# Minibinder mutations against a transglycosylase SLT domain-containing protein

The target is a transglycosylase SLT domain-containing protein from an unclassified Nonomuraea.

Target sequence: MDSKRALNGTLISVTAFTTLGATFGATVSATAVWAESKPPIRTGVWTTSAQPKMAAVRPASRNKKIALGHVVQRAWNYQEFRCLDNLWTRESNWNHRALNHSSGAYGIPQALPAGKMSGAGRDWKSNPETQIRWGLAYIKGRYGRPCGAWGHWKSHNWY

Starting binder sequence: QEEMTKEEAEQRLMSMLLKIRETVSEENFDSAFEKFIEKLKAFYGKYIGSDELSEFLSFIKDVLK

A model of the two together, with the target as the first chain:
Amino acid sequence: MDSKRALNGTLISVTAFTTLGATFGATVSATAVWAESKPPIRTGVWTTSAQPKMAAVRPASRNKKIALGHVVQRAWNYQEFRCLDNLWTRESNWNHRALNHSSGAYGIPQALPAGKMSGAGRDWKSNPETQIRWGLAYIKGRYGRPCGAWGHWKSHNWY
Amino acid sequence: QEEMTKEEAEQRLMSMLLKIRETVSEENFDSAFEKFIEKLKAFYGKYIGSDELSEFLSFIKDVLK
């Protein structure tokens, strides 16, 4: 509920959310998440956990489609979606139940700590859309756009 | 049209393909996609390039399928 964020001082300008539109109702956590992130685990651990039992499993296909819708909604272009696809393929292979047993990183974006995704919804453990919304807000806040996050990942093996 | 950037063209195309997916049933999506593919290539090819556009369309179709 917080008084401090929206209405105080930024009343009109932030109600400018007028247009951005509540599309992200969870403005709540968008920027804060970015600021406090811990680096995710590095490298390959998720990759070693292997693919979900089979590629093209319906959940993974469905998860990419959900993310494409959000990319379009954010007015990000095709290249940004390709960067996002590269990133989350490396992190989780789009498996919304992927768990890095060493670090505890979880879900499509490999959130760490995993519970940060609860800011996007109480169903974060099982709902891929909740994880995607959180992950895109994190990317926006820390990197601006998916290709920024992917570039960082290519250099550091984490984002 | 000739002033549209490649980036704008890609964005519009993704939005349109997503809308087509939302408008037709899952079983009719391939048919609807094929109806528009030649028009999409004819219009967007000059902004994106024909080889890139073919790859784009194939990739997005797979994502939406």
């Amino acid at each position: 509920m917080d008084s401090k964020r929206a209405l105080n001082g930024t009343l009109i300008s932030v109600t400018a959310f007028t247009t951005l539109g509540a599309t992200f109702g969870a403005t709540v956590s968008a920027t804060a998440v970015w600021a406090e992130s811990k680096p995710p685990i590095r490298t390959g651990v998720w990759t070693t956990s292997a693919q979900p039992k089979m590629a093209a499993v319906r959940p993974a296909s469905r998860n990419k489609k959900i993310a494409l819708g959000h990319v379009v909604q954010r007015a990000w272009n095709y290249q940004e979606f390709r960067c996002l696809d590269n990133l989350w393929t490396r992190e989780s292979n789009w498996n919304h139940r992927a768990l890095n047993h060493s670090s505890g990183a979880y879900g499509i974006p490999q959130a760490l700590p995993a519970g940060k995704m609860s800011g996007a919804g109480r169903d974060w453990k099982s709902n891929p859309e909740t994880q995607i919304r959180w992950g895109l807000a994190y990317i926006k806040g820390r990197y601006g756009r998916p290709c920024g996050a992917w570039g960082h990942w290519k250099s550091h093996n984490w984002y | 049209q000739e002033e549209m950037t490649k980036e704008e063209a890609e964005q519009r195309l993704m939005s349109m393909l997503l809308k087509i997916r939302e408008t037709v049933s899952e079983e009719n999506f391939d048919s609807a996609f094929e109806k528009f593919i030649e028009k999409l290539k004819a219009f967007y090819g000059k902004y994106i390039g024909s080889d890139e556009l073919s790859e784009f369309l194939s990739f997005i179709k797979d994502v939406l399928k």

Every structure and binding outcome described here comes from computation, and none from experiment.

## Around the target's N77 and Y78

In trial 1, what does F56K do on the binder's helix 3? It leaves predicted binding about level with the parent, which is the best design so far and here the starting sequence. The phenylalanine lies against target Y78, and lysine keeps that contact, probably through the hydrocarbon part of its side chain. Binder I60 loses touch with target L68 at little apparent cost. The mutation is not kept.

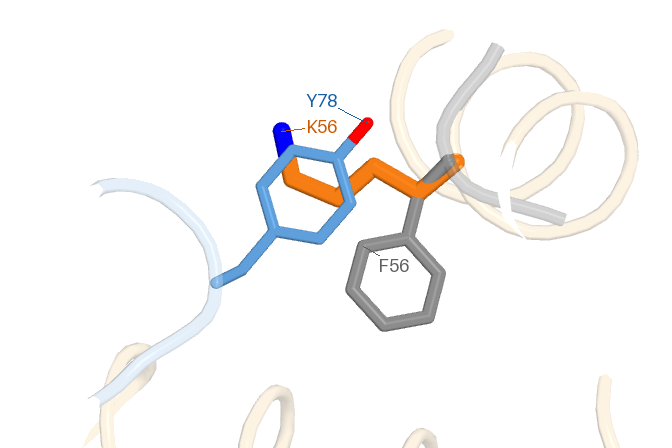
F56K beside target Y78, with the old side chain in gray, the new one in orange and target residues in blue. The close-ups each come from a single predicted structure, whose polar contacts are dashed; the discussion ignores those that don't recur across predictions.

How does F59L, one turn along the same helix, fare in trial 2? It is predicted to diminish binding sharply. In the parent, F59 nestles against target Y78, F81 and R82, whereas the variant cannot be placed reliably on the target. Leucine is also hydrophobic, so the likely loss is the broad, flat ring, which suits aromatic neighbors and an arginine side chain. F59 stays.

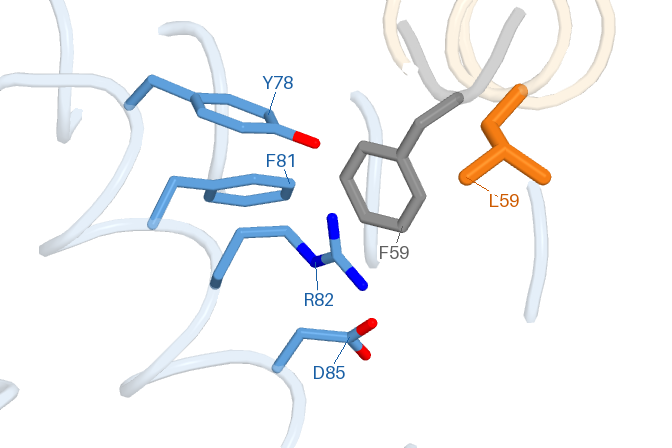
F59L, overlaid on the parent's pose, with target Y78, F81, R82 and D85.

Trial 3 turns to the binder's helix 1: what comes of M14T? The modelled interaction gets much weaker. Methionine reaches across target V72, N77 and Y78, and with threonine no dependable pose emerges. The shorter, more polar side chain probably cannot fill the same space, and M14 is retained.

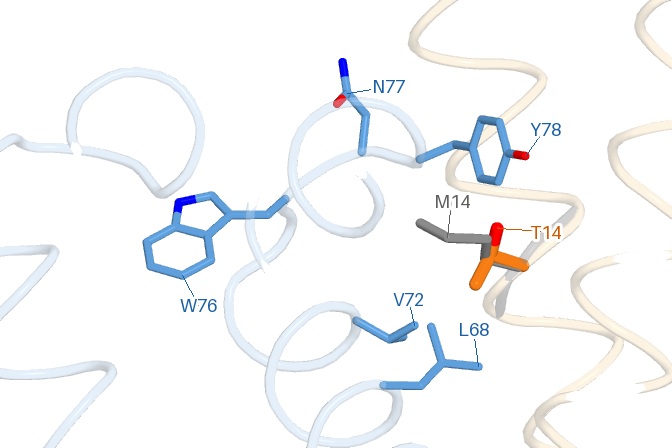
M14T, superimposed on the parent's pose, with target L68, V72, W76, N77 and Y78.

What happens in trial 4, when E7R reverses a charge earlier in helix 1? The variant is inferior by the score and is dropped. Glutamate and arginine both only graze target N77, so the contacts do not explain the decline. One possibility is that added positive charge sits poorly near a target site rich in lysine and arginine.

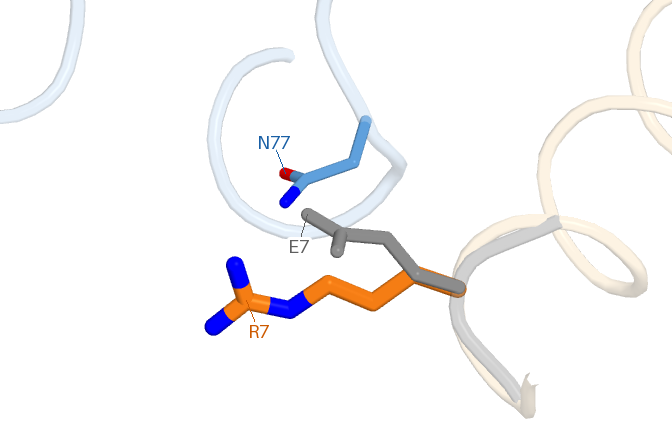
E7R near target N77, with the parent overlaid on the variant's pose.

Does M14V, in trial 5, behave differently from M14T? No, it too is strongly disfavored by the calculation. The methionine's contacts with target V72, N77 and Y78 again give way to an uncertain placement. Valine has roughly threonine's shape without the hydroxyl, so polarity alone cannot account for both results. Short reach or branching next to the backbone is the likelier problem, and the parent stands.

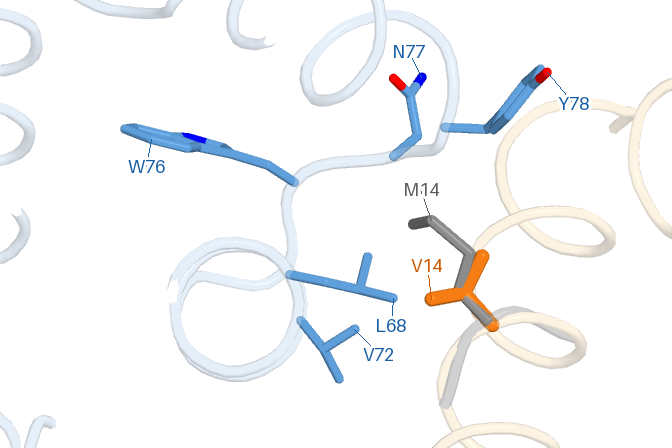
M14V, overlaid on the parent's pose, with target L68, V72, W76, N77 and Y78.

## Along the target helix bearing K64, K65 and L68

What is the effect of V63L, near the tip of the binder's helix 3, in trial 6? Binding is predicted to diminish greatly. Valine fits against target K64, L68 and F81, while the leucine variant has no trustworthy pose. Leucine adds just one carbon and moves the branch outward, which suggests a snug space with little tolerance for a different shape. V63 remains.

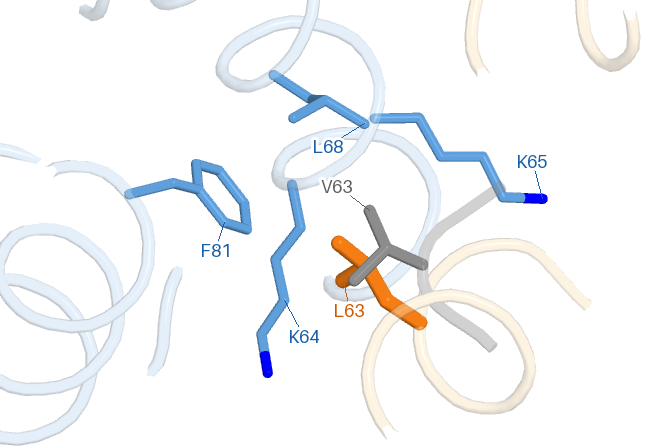
V63L with target K64, K65, L68 and F81.

Trial 7 changes the neighboring binder residue: how does L64Q compare with the parent? It is far inferior by the score. The leucine rests on target K65 and L68, and with glutamine the model finds no convincing arrangement. The carbon stem of a lysine and a leucine side chain together offer a greasy surface, probably a poor match for a polar amide. The mutation is discarded.

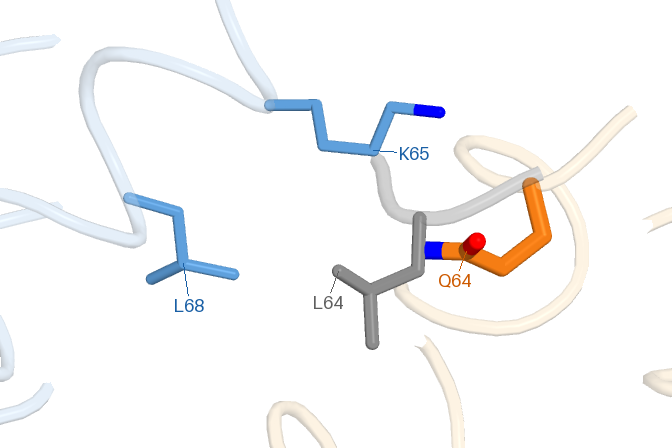
L64Q, superimposed on the parent's pose, with target K65 and L68.

And what of L64K in trial 8? The modelled interaction again becomes much weaker, so leucine stays. No reliable pose replaces the parent's packing on target K65 and L68. Lysine lacks leucine's branched, nonpolar tip, and it would also bring a positive charge close to that of target K65. Repulsion may contribute, though neutral glutamine shows that a large loss can occur without it.

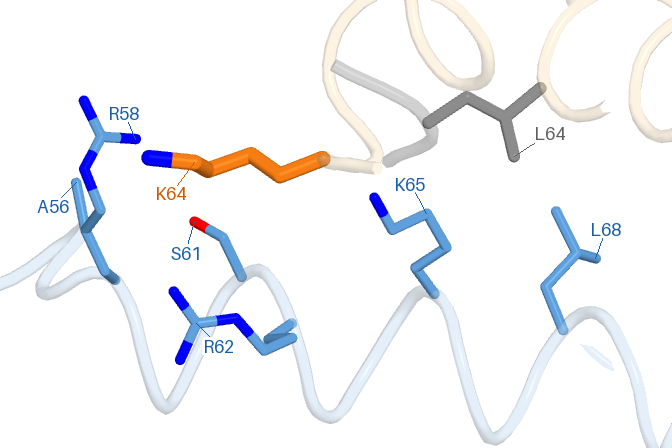
L64K, overlaid on the parent's pose, with nearby target residues including S61, R62, K65 and L68.

In trial 9, what follows from R21Q on the binder's helix 1? The calculation has no clear preference, and the parent is unchanged. Arginine holds its positive charge near target K65, whereas neutral glutamine lies against that lysine. The binder also shifts, with its F59 gaining target D85 and its I60 losing target L68. Either these changes offset one another or the repulsion costs little to begin with.

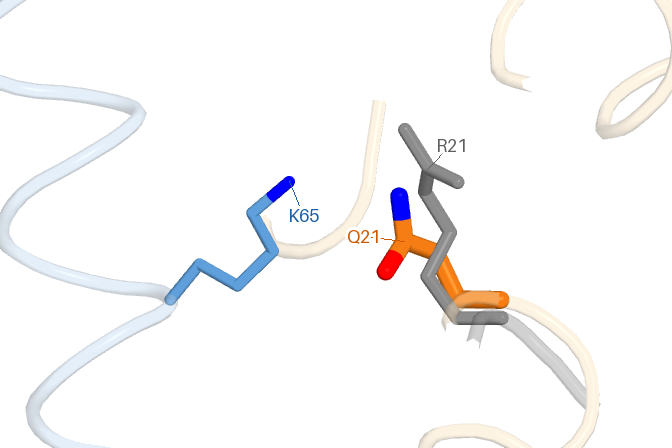
R21Q beside target K65.

## The binder's helix 3 over target Y78 and L68

What does F56I do in trial 10? It is predicted to boost binding, and this variant becomes the parent. Isoleucine touches target Y78 just as phenylalanine does, but new contacts appear elsewhere. Binder E55 forms a salt bridge with target R82, binder F59 extends to target D85, and binder Q11 meets target N77.

Phenylalanine, lysine and isoleucine all reach Y78, so that contact alone does not distinguish them. A compact, branched side chain may let its neighbors settle better than either the ring or the long, charged lysine allows.

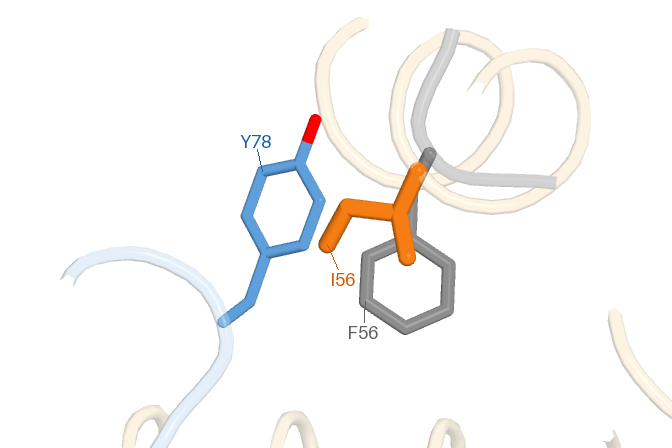
F56I next to target Y78.

With F56I in place, how does L64Y fare in trial 11? The calculation disfavors it heavily. Where leucine covers target K65 and L68, tyrosine leaves the binder without a well-defined position. Its ring may be too bulky, and its hydroxyl adds polarity at a spot where glutamine and lysine also do badly. The parent keeps L64.

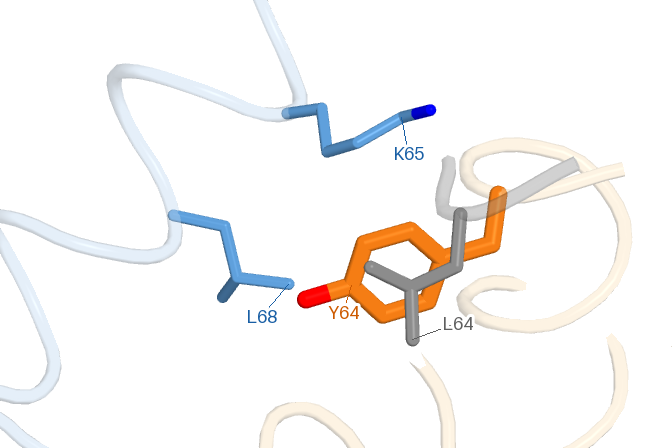
L64Y, superimposed on the parent's pose, with target K65 and L68.

What about L64I, an exchange of isomers, in trial 12? The modelled interaction holds about steady. Isoleucine only brushes target K65 and L68, where leucine sits firmly against them. A nonpolar side chain of the same size therefore seems sufficient, even with looser contact. Since it offers no clear gain, it is not carried forward.

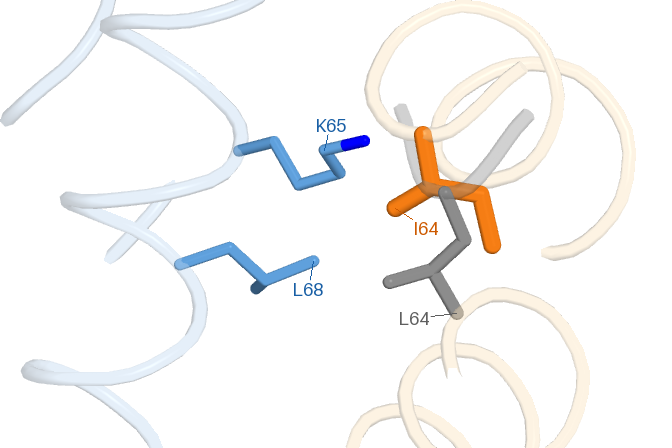
L64I with target K65 and L68.

## The edges of the site, from target K65 to N77

Trial 13 puts S15W on the binder's helix 1: what is the result? The variant is neither superior nor inferior by the score. Serine scarcely reaches target V72, while tryptophan presses against it and the pose moves. Any benefit from the added contact may be spent on accommodating the large ring. The parent retains S15.

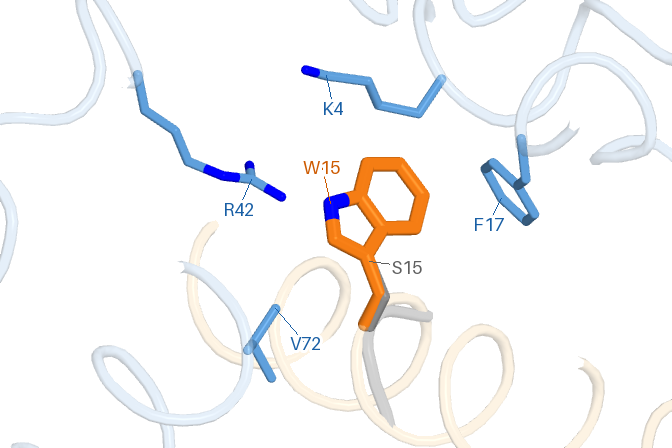
S15W with target K4, F17, R42 and V72, the parent being overlaid on the variant's pose.

How does L64K fare in trial 14, this time on the parent carrying F56I? It is predicted to diminish binding severely and is set aside. As in trial 8, leucine's contacts with target K65 and L68 give way to an unreliable placement. The additional contacts that come with F56I apparently cannot make up for a charged side chain here.

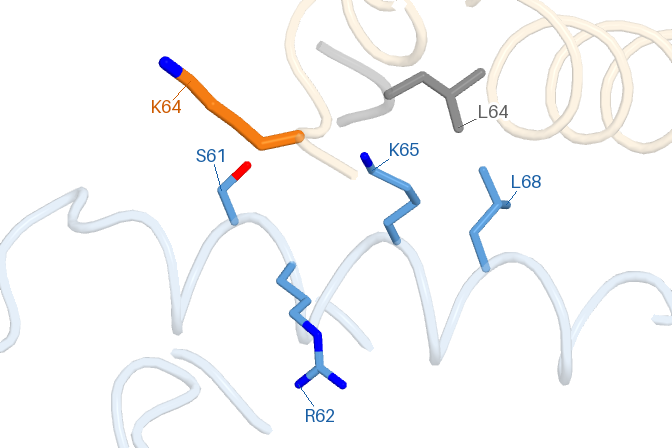
L64K, overlaid on the parent's pose, with target S61, R62, K65 and L68.

In trial 15, how does L64F compare with the parent? The modelled interaction gets weaker, though less drastically than with tyrosine. Phenylalanine keeps leucine's contacts with target K65 and L68, but binder V63 loses target L68, perhaps because the ring crowds it. The gap between phenylalanine and tyrosine points to an extra cost for the hydroxyl. Leucine is kept.

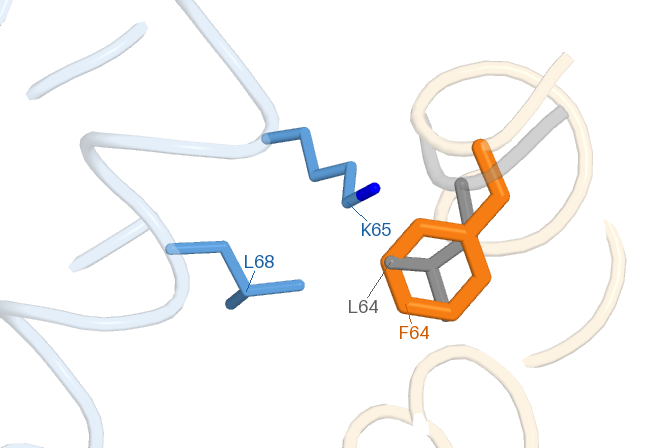
L64F against target K65 and L68.

What does K65Q, at the binder's own C terminus, do in trial 16? Predicted binding is essentially unchanged, although the pose shifts. This binder residue lies just beyond helix 3 and makes only glancing contact with the target's K65, whether it is lysine or glutamine. Its charge seems too peripheral to matter much, and the mutation is not adopted.

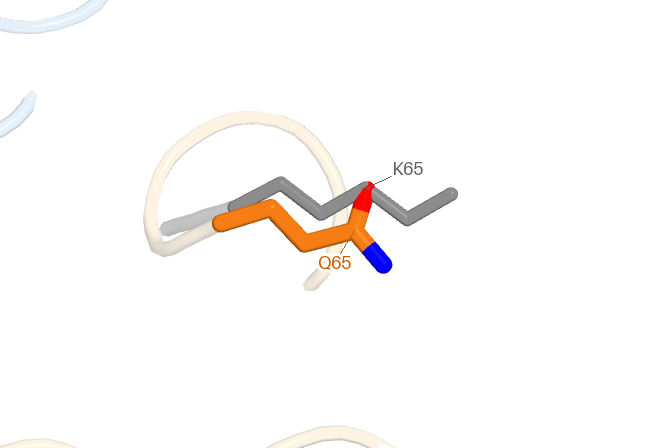
K65Q on the binder, with no target residue near enough to be drawn.

Trial 17 makes Q11V on the binder's helix 1: how does it fare? It is favored by the calculation and is carried forward. Valine keeps the glutamine's contacts with target A75 and N77. Next door, binder E10 now lies against target N77 and forms hydrogen bonds to it and to the backbone of target Y78, while binder V63 loses target L68.

A small nonpolar side chain plausibly suits A75 and lets helix 1 sit where E10 can engage the target loop. As with F56I, the new contacts belong to other residues than the one mutated.

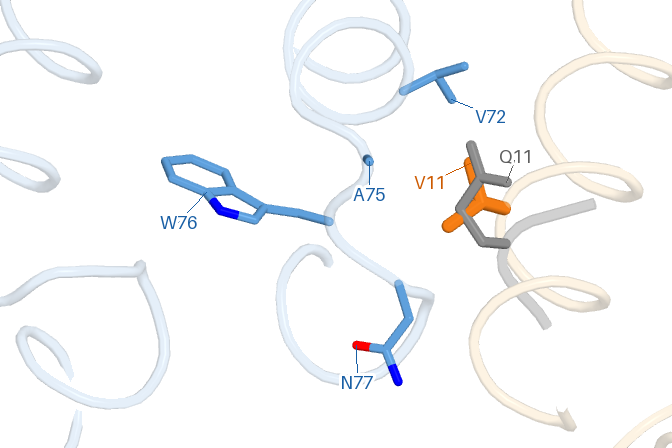
Q11V with target V72, A75, W76 and N77.

## What this target wants from a binder

The best design carries Q11V/F56I. It is far superior to the starting sequence by the score, and its interface is predicted with confidence.

Final binder sequence: QEEMTKEEAEVRLMSMLLKIRETVSEENFDSAFEKFIEKLKAFYGKYIGSDELSEILSFIKDVLK

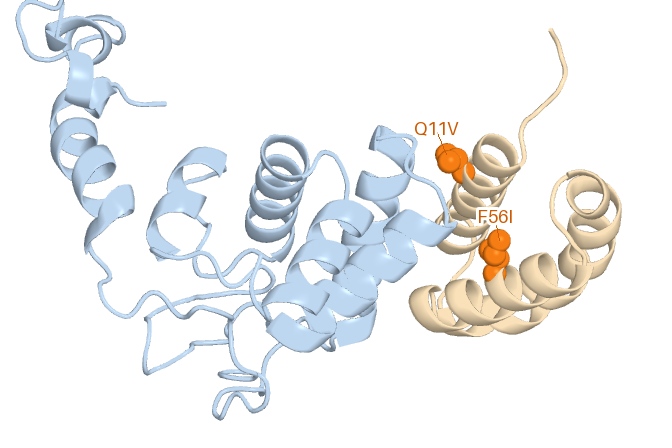
The final complex, with the target in pale blue, the binder in pale orange and the Q11V/F56I side chains as orange spheres.

The predictions favor a largely hydrophobic face, built from two binder helices, that covers target L68, V72, Y78 and F81. On helix 1, binder M14 spans target L68, V72, N77 and Y78, with binder L18 alongside it on target L68 and V72. Position 14 appears to need a long, flexible side chain, while position 11 does better with compact valine than with glutamine.

On helix 3, the calculation favors isoleucine at 56 against target Y78, an aromatic ring at 59 over target Y78, F81, R82 and D85, and a small valine at 63 against target K64 and F81. Position 64 prefers leucine or isoleucine facing target K65 and L68. Binder I60 adds packing on target L68, Y78 and F81, though no trial changes it.

Polar contacts border this face in the model. Binder E10 hydrogen bonds to target N77 and the Y78 backbone, and binder E55 hydrogen bonds to target Y78 and forms a salt bridge with target R82. Neither glutamate is tested directly.

The predictions argue against short, branched residues at binder position 14, leucine at 59 or 63, polar, charged or aromatic residues at 64, and arginine at 7. Adding bulk at 15 or removing the positive charge at 21 or 65 brings no clear predicted gain.